Changing a nanobody's interface with a thioredoxin domain

A tryptophan sits in a loop just ahead of a pair of cysteines in the target, a thioredoxin domain protein from Bacteroidota. The site around it includes a glycine-rich loop, two helical tyrosines and a short nonpolar stretch. The binder is a nanobody of 123 residues, with three variable loops, CDR1 to CDR3, on a supporting framework. Every structure and binding effect described here is a computational prediction, not a measurement.

Target sequence: MITEWKEAKELAEKENKQILIILTGSEWCAPCKKMDKKVIENPEFKKYAEENLIVFLIDLPGGGLVINSKVYQDYEKFKNKYESIALPSLILTENDGTKIRTLKGKMFRLENVMKQLEFE

Starting nanobody: QVQLVESGGGLAKPGGSLRLSCVATGTISSDSIMGWYRQAPGKDRELVAEIVSGRTPKYADSVKGRFTISRDDAKNAVYLQMSDLKSEDTAVYYCNILDIRRGPPFVILTNYWGQGTRVTVSS

Computed backbone of the complex, before any changes:
Amino acid sequence: MITEWKEAKELAEKENKQILIILTGSEWCAPCKKMDKKVIENPEFKKYAEENLIVFLIDLPGGGLVINSKVYQDYEKFKNKYESIALPSLILTENDGTKIRTLKGKMFRLENVMKQLEFE
Amino acid sequence: QVQLVESGGGLAKPGGSLRLSCVATGTISSDSIMGWYRQAPGKDRELVAEIVSGRTPKYADSVKGRFTISRDDAKNAVYLQMSDLKSEDTAVYYCNILDIRRGPPFVILTNYWGQGTRVTVSS
Repeated sequence: MITEWKEAKELAEKENKQILIILTGSEWCAPCKKMDKKVIENPEFKKYAEENLIVFLIDLPGGGLVINSKVYQDYEKFKNKYESIALPSLILTENDGTKIRTLKGKMFRLENVMKQLEFE
Repeated sequence: QVQLVESGGGLAKPGGSLRLSCVATGTISSDSIMGWYRQAPGKDRELVAEIVSGRTPKYADSVKGRFTISRDDAKNAVYLQMSDLKSEDTAVYYCNILDIRRGPPFVILTNYWGQGTRVTVSS
């Protein structure tokens, strides 16, 4: 997973892949932890992501969050740009950041996530 | 809608004390992170202190041992007791509340800032 947006776009272009943006809080957000366990760690997702995606991760820390931190600034920038207000959010983009879709429904349901990633 | 009102700033002598107060209108979750930030002229805004209900407060190294943050959830208030003030503490102080709303299947974050209260420490 990549935490620098410029690097994510460069690699996505080089490998001719889409970008999956993950807005999450893996250490403190209960639905985010459920998504990690049921989707992110699932072999079907991992295989699809390895073959088709560059994953750009914005993972907000629990407690002691610093508003001026890079991760919080990325969170604000990307949630505003892609109009996503909730954690967890999954946002699929072209290699240049052009929005394809913000995934809807429960992000901790594998079938729901995979059908939205694979949809043409 | 939440609005934050700061008070308690002003002029102090080196070694003196001030107490900053910030009161929020509306409802703030107990999971919220309340804090104080400051910005001196020509510098970036920096964290001074932050607190989550029931947890140990965190402080910038430059104020540790001199400043104390506290919160009163019943009043939707956060306070900064400033002691042993130094000229380098001169800044505009901003109250911040990061409200965290939890609900299945997601969590929502909303960030609130006050207008600022000026603290000047000079001889």

Residues are numbered sequentially along each chain, not by an antibody scheme. Each candidate changes the working design, meaning the best nanobody so far, and is compared with it.

1. Is the L109F variant predicted to hold onto the target as well as before? No, it holds on far less well. In the starting design, L109 of CDR3 rests against target Y75. With phenylalanine there, no reliable bound arrangement emerges. The rigid ring may be too bulky for the space that leucine fills.

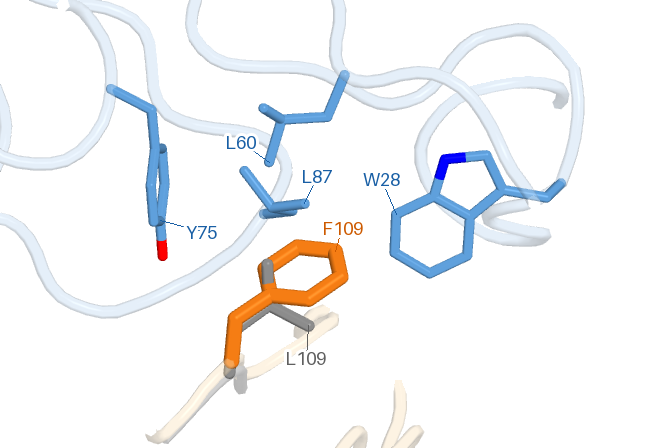
L109F is overlaid on the earlier pose beside target W28, L60, Y75 and L87, with the old side chain gray, the new one orange and the target's residues blue. In every panel, a dashed line is a polar contact in that particular model; the text follows the consensus of the predictions, so the two can differ.

2. Is V107T a stronger or weaker binder than the working design? Much weaker, by prediction. V107 in CDR3 nestles against target W28, C29 and P31, while its backbone hydrogen-bonds to that of target L87. Threonine has nearly the same shape, yet leaves the complex uncertain, which suggests that a hydroxyl is costly in this largely nonpolar spot.

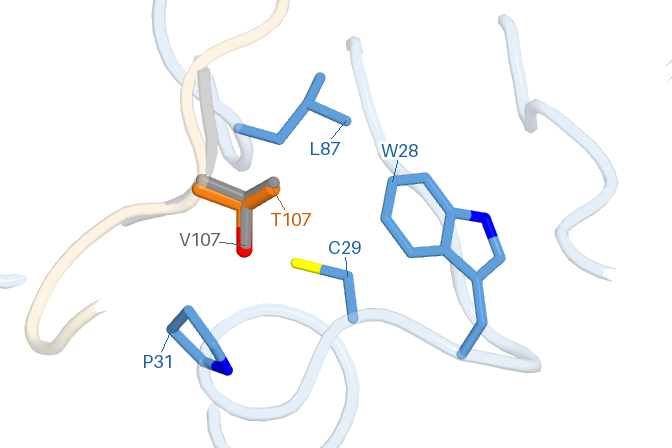
V107T is shown with target W28, C29, P31 and L87.

3. Is L98Q + N111V likely to make the nanobody stickier? No, predicted binding is about unchanged. In CDR3, L98 touches target L65 and Y72, whereas glutamine keeps only L65. V111 meets both, replacing an asparagine that only grazes the target. Smaller shifts include a new hydrogen bond from the nanobody's L109 backbone to target Y75 and a lost one from its R45 backbone to target N68. Gains and losses may cancel, and neither change is kept.

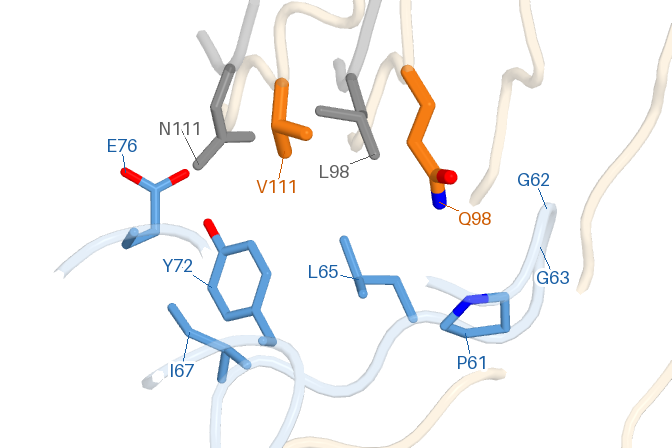
L98Q + N111V is shown with target P61, G62, G63, L65, I67, Y72 and E76.

4. Does L98W improve the fit at the interface? No, computed binding worsens. Tryptophan keeps the contact with target Y72 and reaches Y75, but gives up L65. The hydrogen bond from framework R45 to target N68 also disappears. The large ring may nudge the nanobody out of its seat.

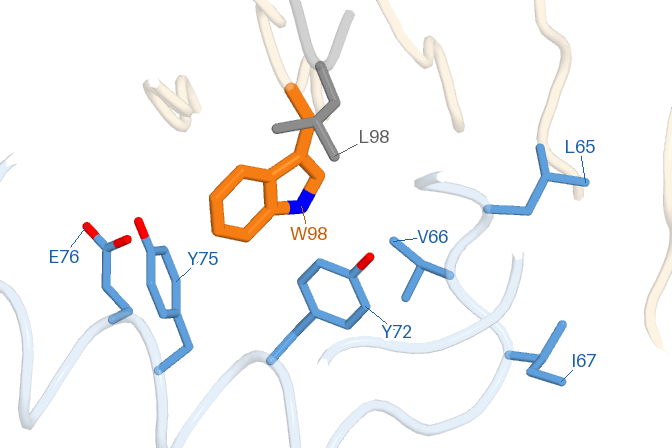
L98W is shown with target L65, V66, I67, Y72, Y75 and E76.

5. Would you expect V107F to make the nanobody stick better? No, predicted binding is far worse. Valine's fit against target W28, C29 and P31 gives way to a complex that cannot be placed with confidence. Taken with V107T, this suggests that the position needs a side chain both small and nonpolar.

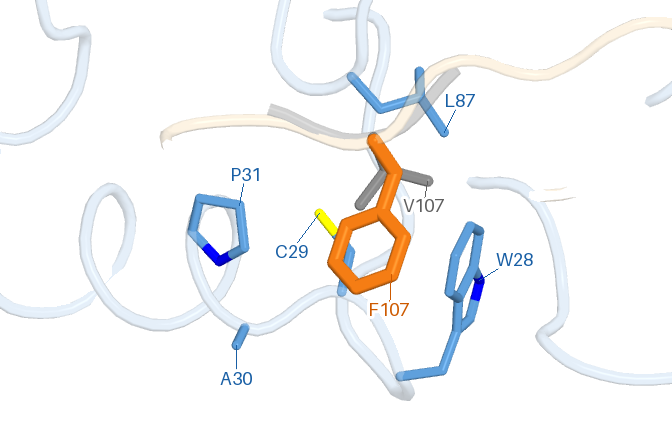
V107F is shown with target W28, C29, A30, P31 and L87.

6. Does L109S favor binding or disfavor it? The prediction strongly disfavors it. Serine is probably too short and polar to replace leucine against target Y75, and no dependable pose results. Since phenylalanine also fares badly, a medium-sized aliphatic side chain seems to suit this position.

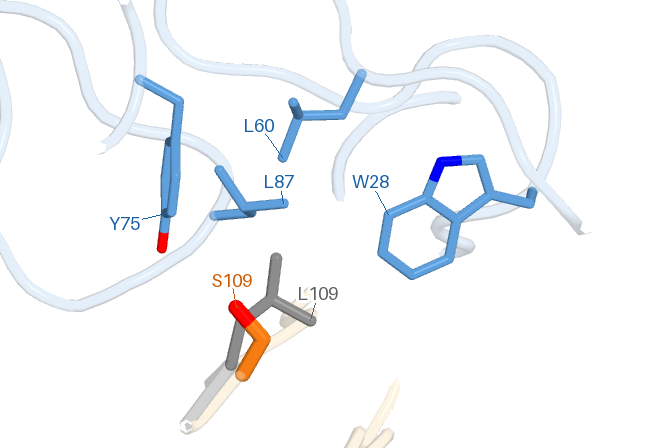
L109S is overlaid on the earlier pose beside target W28, L60, Y75 and L87.

7. Does the I100L variant keep its hold on the target? No, it is predicted to hold on less well. I100 in CDR3 only brushes target W28, while leucine lies against the ring. That looks like a gain, so the contacts do not explain the result.

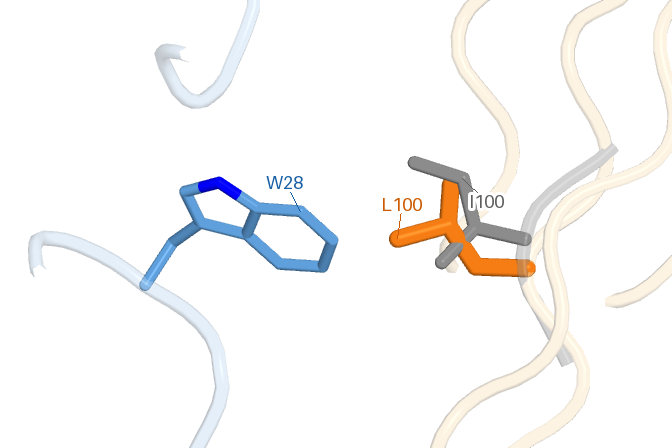
I100L is shown with target W28.

8. Is E50D + N111E a stronger or weaker binder than the working design? Weaker, as modelled. E50 in CDR2 hydrogen-bonds to the backbone of target G64, which the shorter aspartate scarcely reaches. E111 gains a hydrogen bond to target Y72 but brings its negative charge near target E76, and nanobody L98 loses touch with target L65. Either the lost bond or the repulsion could be responsible. The starting sequence remains the working design.

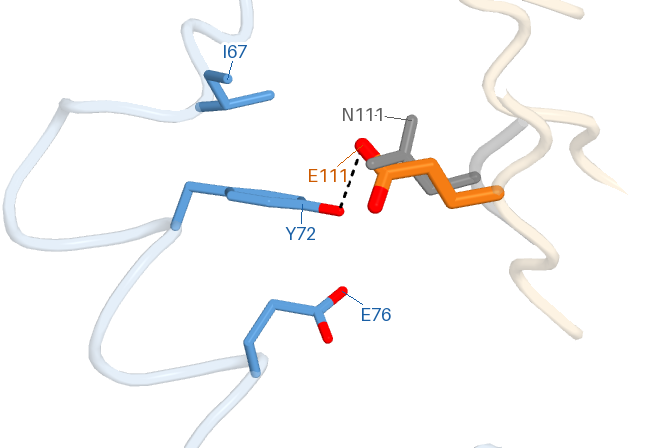
N111E is shown with target I67, Y72 and E76.

9. Is E50N likely to make the nanobody stickier? Yes, it is predicted to be stickier. Asparagine hydrogen-bonds to the target backbone at L65 as well as G64. Its neutral amide can both donate and accept hydrogen bonds, which probably suits this loop better than a carboxylate does. Nanobody I33, Y37 and K58 also gain contacts with target G64, N68 and V66, respectively. E50N enters the working design.

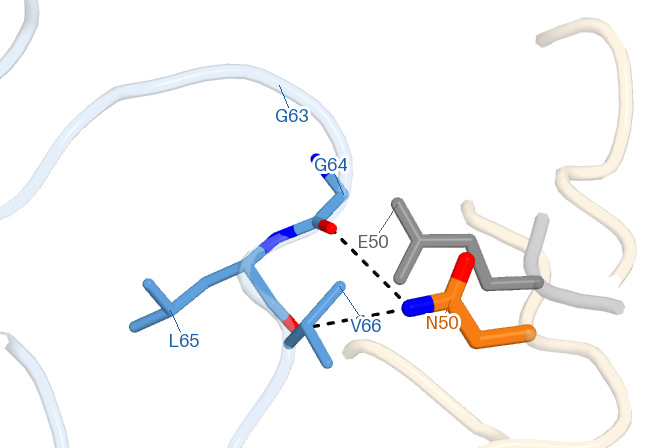
E50N is shown with target G63, G64, L65 and V66.

10. Does N50E + I108M improve complementarity with the target? No, predicted binding worsens. Methionine in CDR3 settles against target I85 and A86, which isoleucine only skims, and nanobody N111 gains a hydrogen bond to target Y72. But restoring glutamate removes the bond to target L65 and the other contacts that came with asparagine. The reversal is the likelier cause, though I108M is not tested alone.

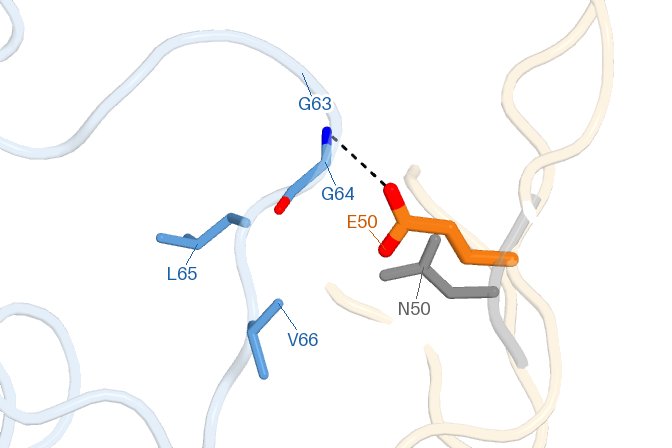
N50E is shown with target G63, G64, L65 and V66.

11. In your view, does K58W make the nanobody stick better? No, it makes computed binding worse. K58 in CDR2 lies against target V66, whereas tryptophan finds no lasting contact, and nanobody I33 loses target G64. A slender, flexible side chain may follow this loop more easily than a broad ring.

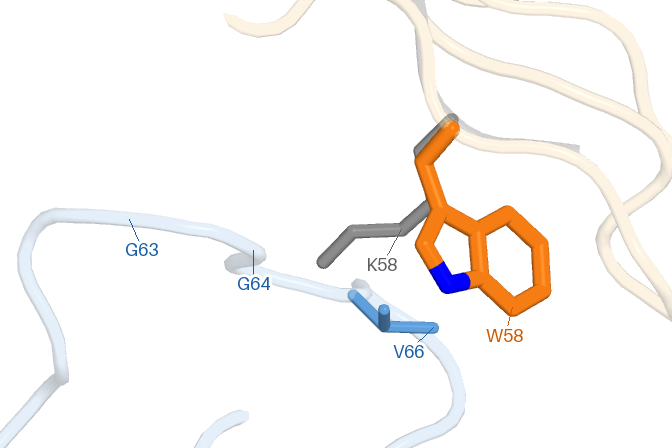
K58W is shown with target G63, G64 and V66.

12. Does F106L favor binding or disfavor it? Neither, the prediction suggests. Leucine at this CDR3 position touches target A86 just as phenylalanine does, so the aromatic ring appears dispensable. The working design still carries only E50N.

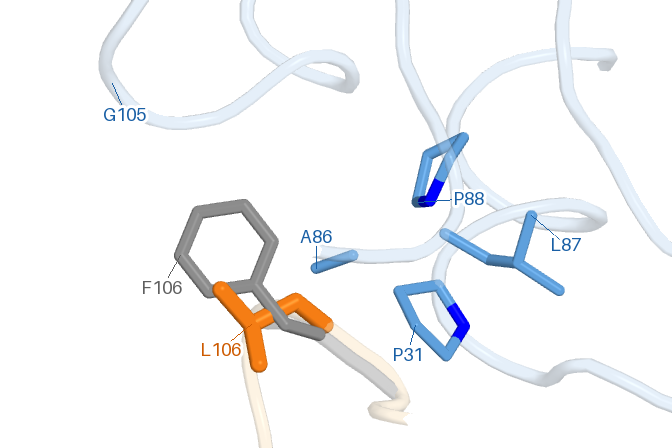
F106L is shown with target P31, A86, L87, P88 and G105.

13. With N50 now in the nanobody, does the I100L variant hold on as well as the working design? No, its predicted hold is again weaker. Leucine once more meets target W28, and nanobody K58 gains target G64. However, nanobody R102 loses its hydrogen bond to the W28 backbone, while I33 and Y37 lose their contacts with target G64 and N68. These losses may outweigh the gains, although they do not account for candidate 7.

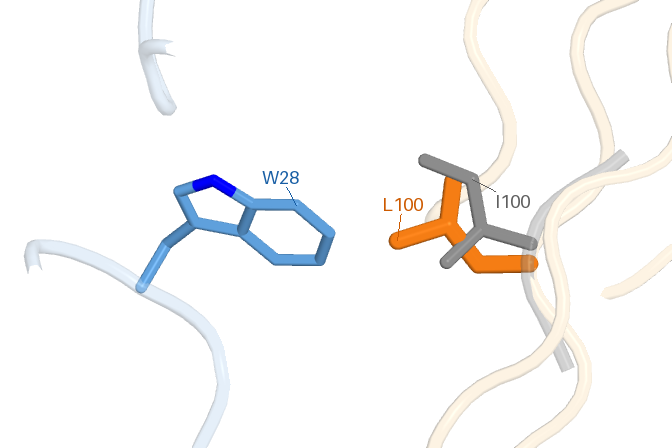
I100L is shown with target W28.

14. Is I100R a stronger or weaker binder than the working design? Stronger, by prediction. Arginine lies along target W28 and also hydrogen-bonds to the backbone of target G62. Nanobody R55, K58 and I108 gain contacts with target G62, G64 and I85, respectively. The losses seen in candidate 13 recur, and leucine also touches W28, so the advantage plausibly comes from arginine's long reach and polar tip. I100R joins E50N in the working design.

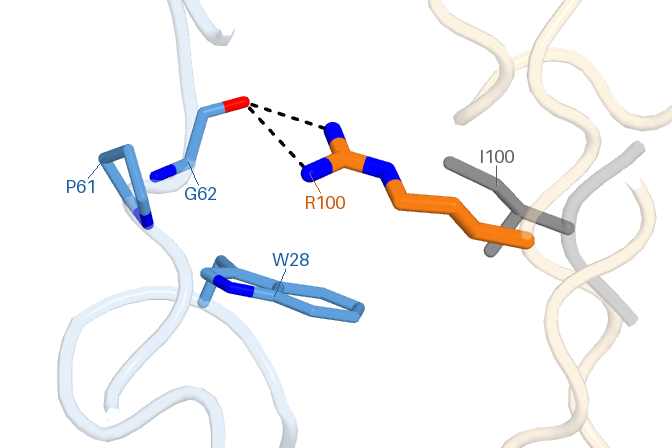
I100R is shown with target W28, P61 and G62.

15. Is L98I + F106G likely to make the nanobody stickier? Yes, it is expected to be stickier. Nanobody position 98 trades its contact with target Y72 for one with I67. Glycine at 106 leaves target A86 almost untouched, and the neighboring P105 moves onto A86, away from target K106 and F108. Glycine's flexibility may let CDR3 resettle, or isoleucine may fit better, but no candidate separates the two effects. Both changes are carried forward.

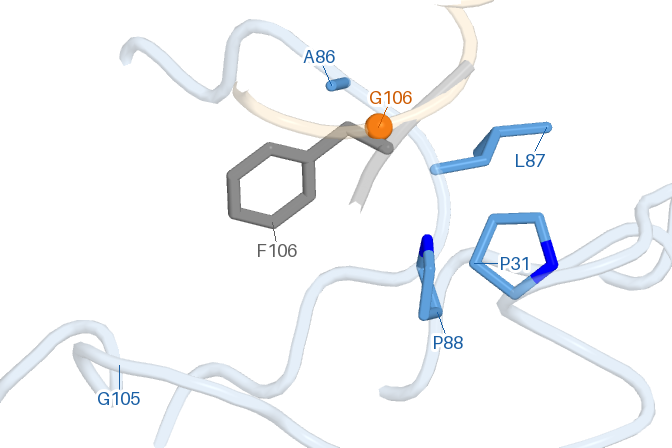
F106G is shown with target P31, A86, L87, P88 and G105.

16. Does R55L improve complementarity at the interface? No, predicted binding stays about the same. R55 in CDR2 rests on target G62, while leucine makes only glancing contact with G62 and G63. The arginine's contact therefore seems to contribute little, and the change is not kept.

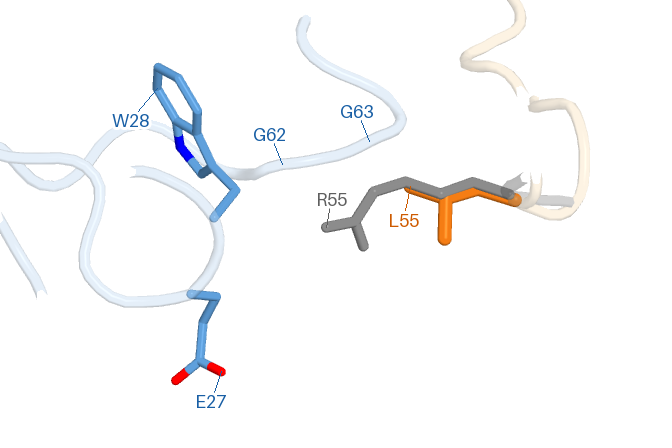
R55L is shown with target E27, W28, G62 and G63.

The best design overall is candidate 15, which carries E50N + L98I + I100R + F106G. It is predicted to bind far better than the starting nanobody, and its interface is modelled with confidence.

Final nanobody: QVQLVESGGGLAKPGGSLRLSCVATGTISSDSIMGWYRQAPGKDRELVANIVSGRTPKYADSVKGRFTISRDDAKNAVYLQMSDLKSEDTAVYYCNIIDRRRGPPGVILTNYWGQGTRVTVSS

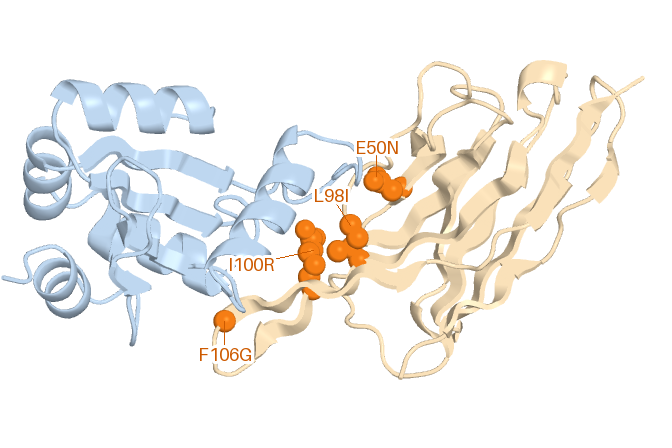
The whole final complex is shown with the target pale blue, the nanobody pale orange and the side chains that differ from the start as orange spheres.

Against this target, the predictions favor closely fitted aliphatic side chains in CDR3. Valine at 107 sits against target W28, C29 and P31 and pairs its backbone with L87, while leucine at 109 meets target Y75 and L87. Framework Y37 and W113 contact target I67 in both the starting and final designs, though no candidate tests them.

The predictions also favor hydrogen-bond donors that reach the backbone of the target's glycine-rich loop: asparagine at nanobody position 50, and arginine at 100, which covers target W28 as well. Isoleucine at 98 and glycine at 106 are favored as a pair, lysine is worth keeping at 58, and position 55 tolerates leucine.

The changes to avoid most, by prediction, are aromatic or small polar side chains at nanobody positions 107 and 109. Tryptophan at 58 or 98, leucine at 100 and glutamate at 50 are also disfavored, as is the pairing of aspartate at 50 with a negative charge at 111, near target E76.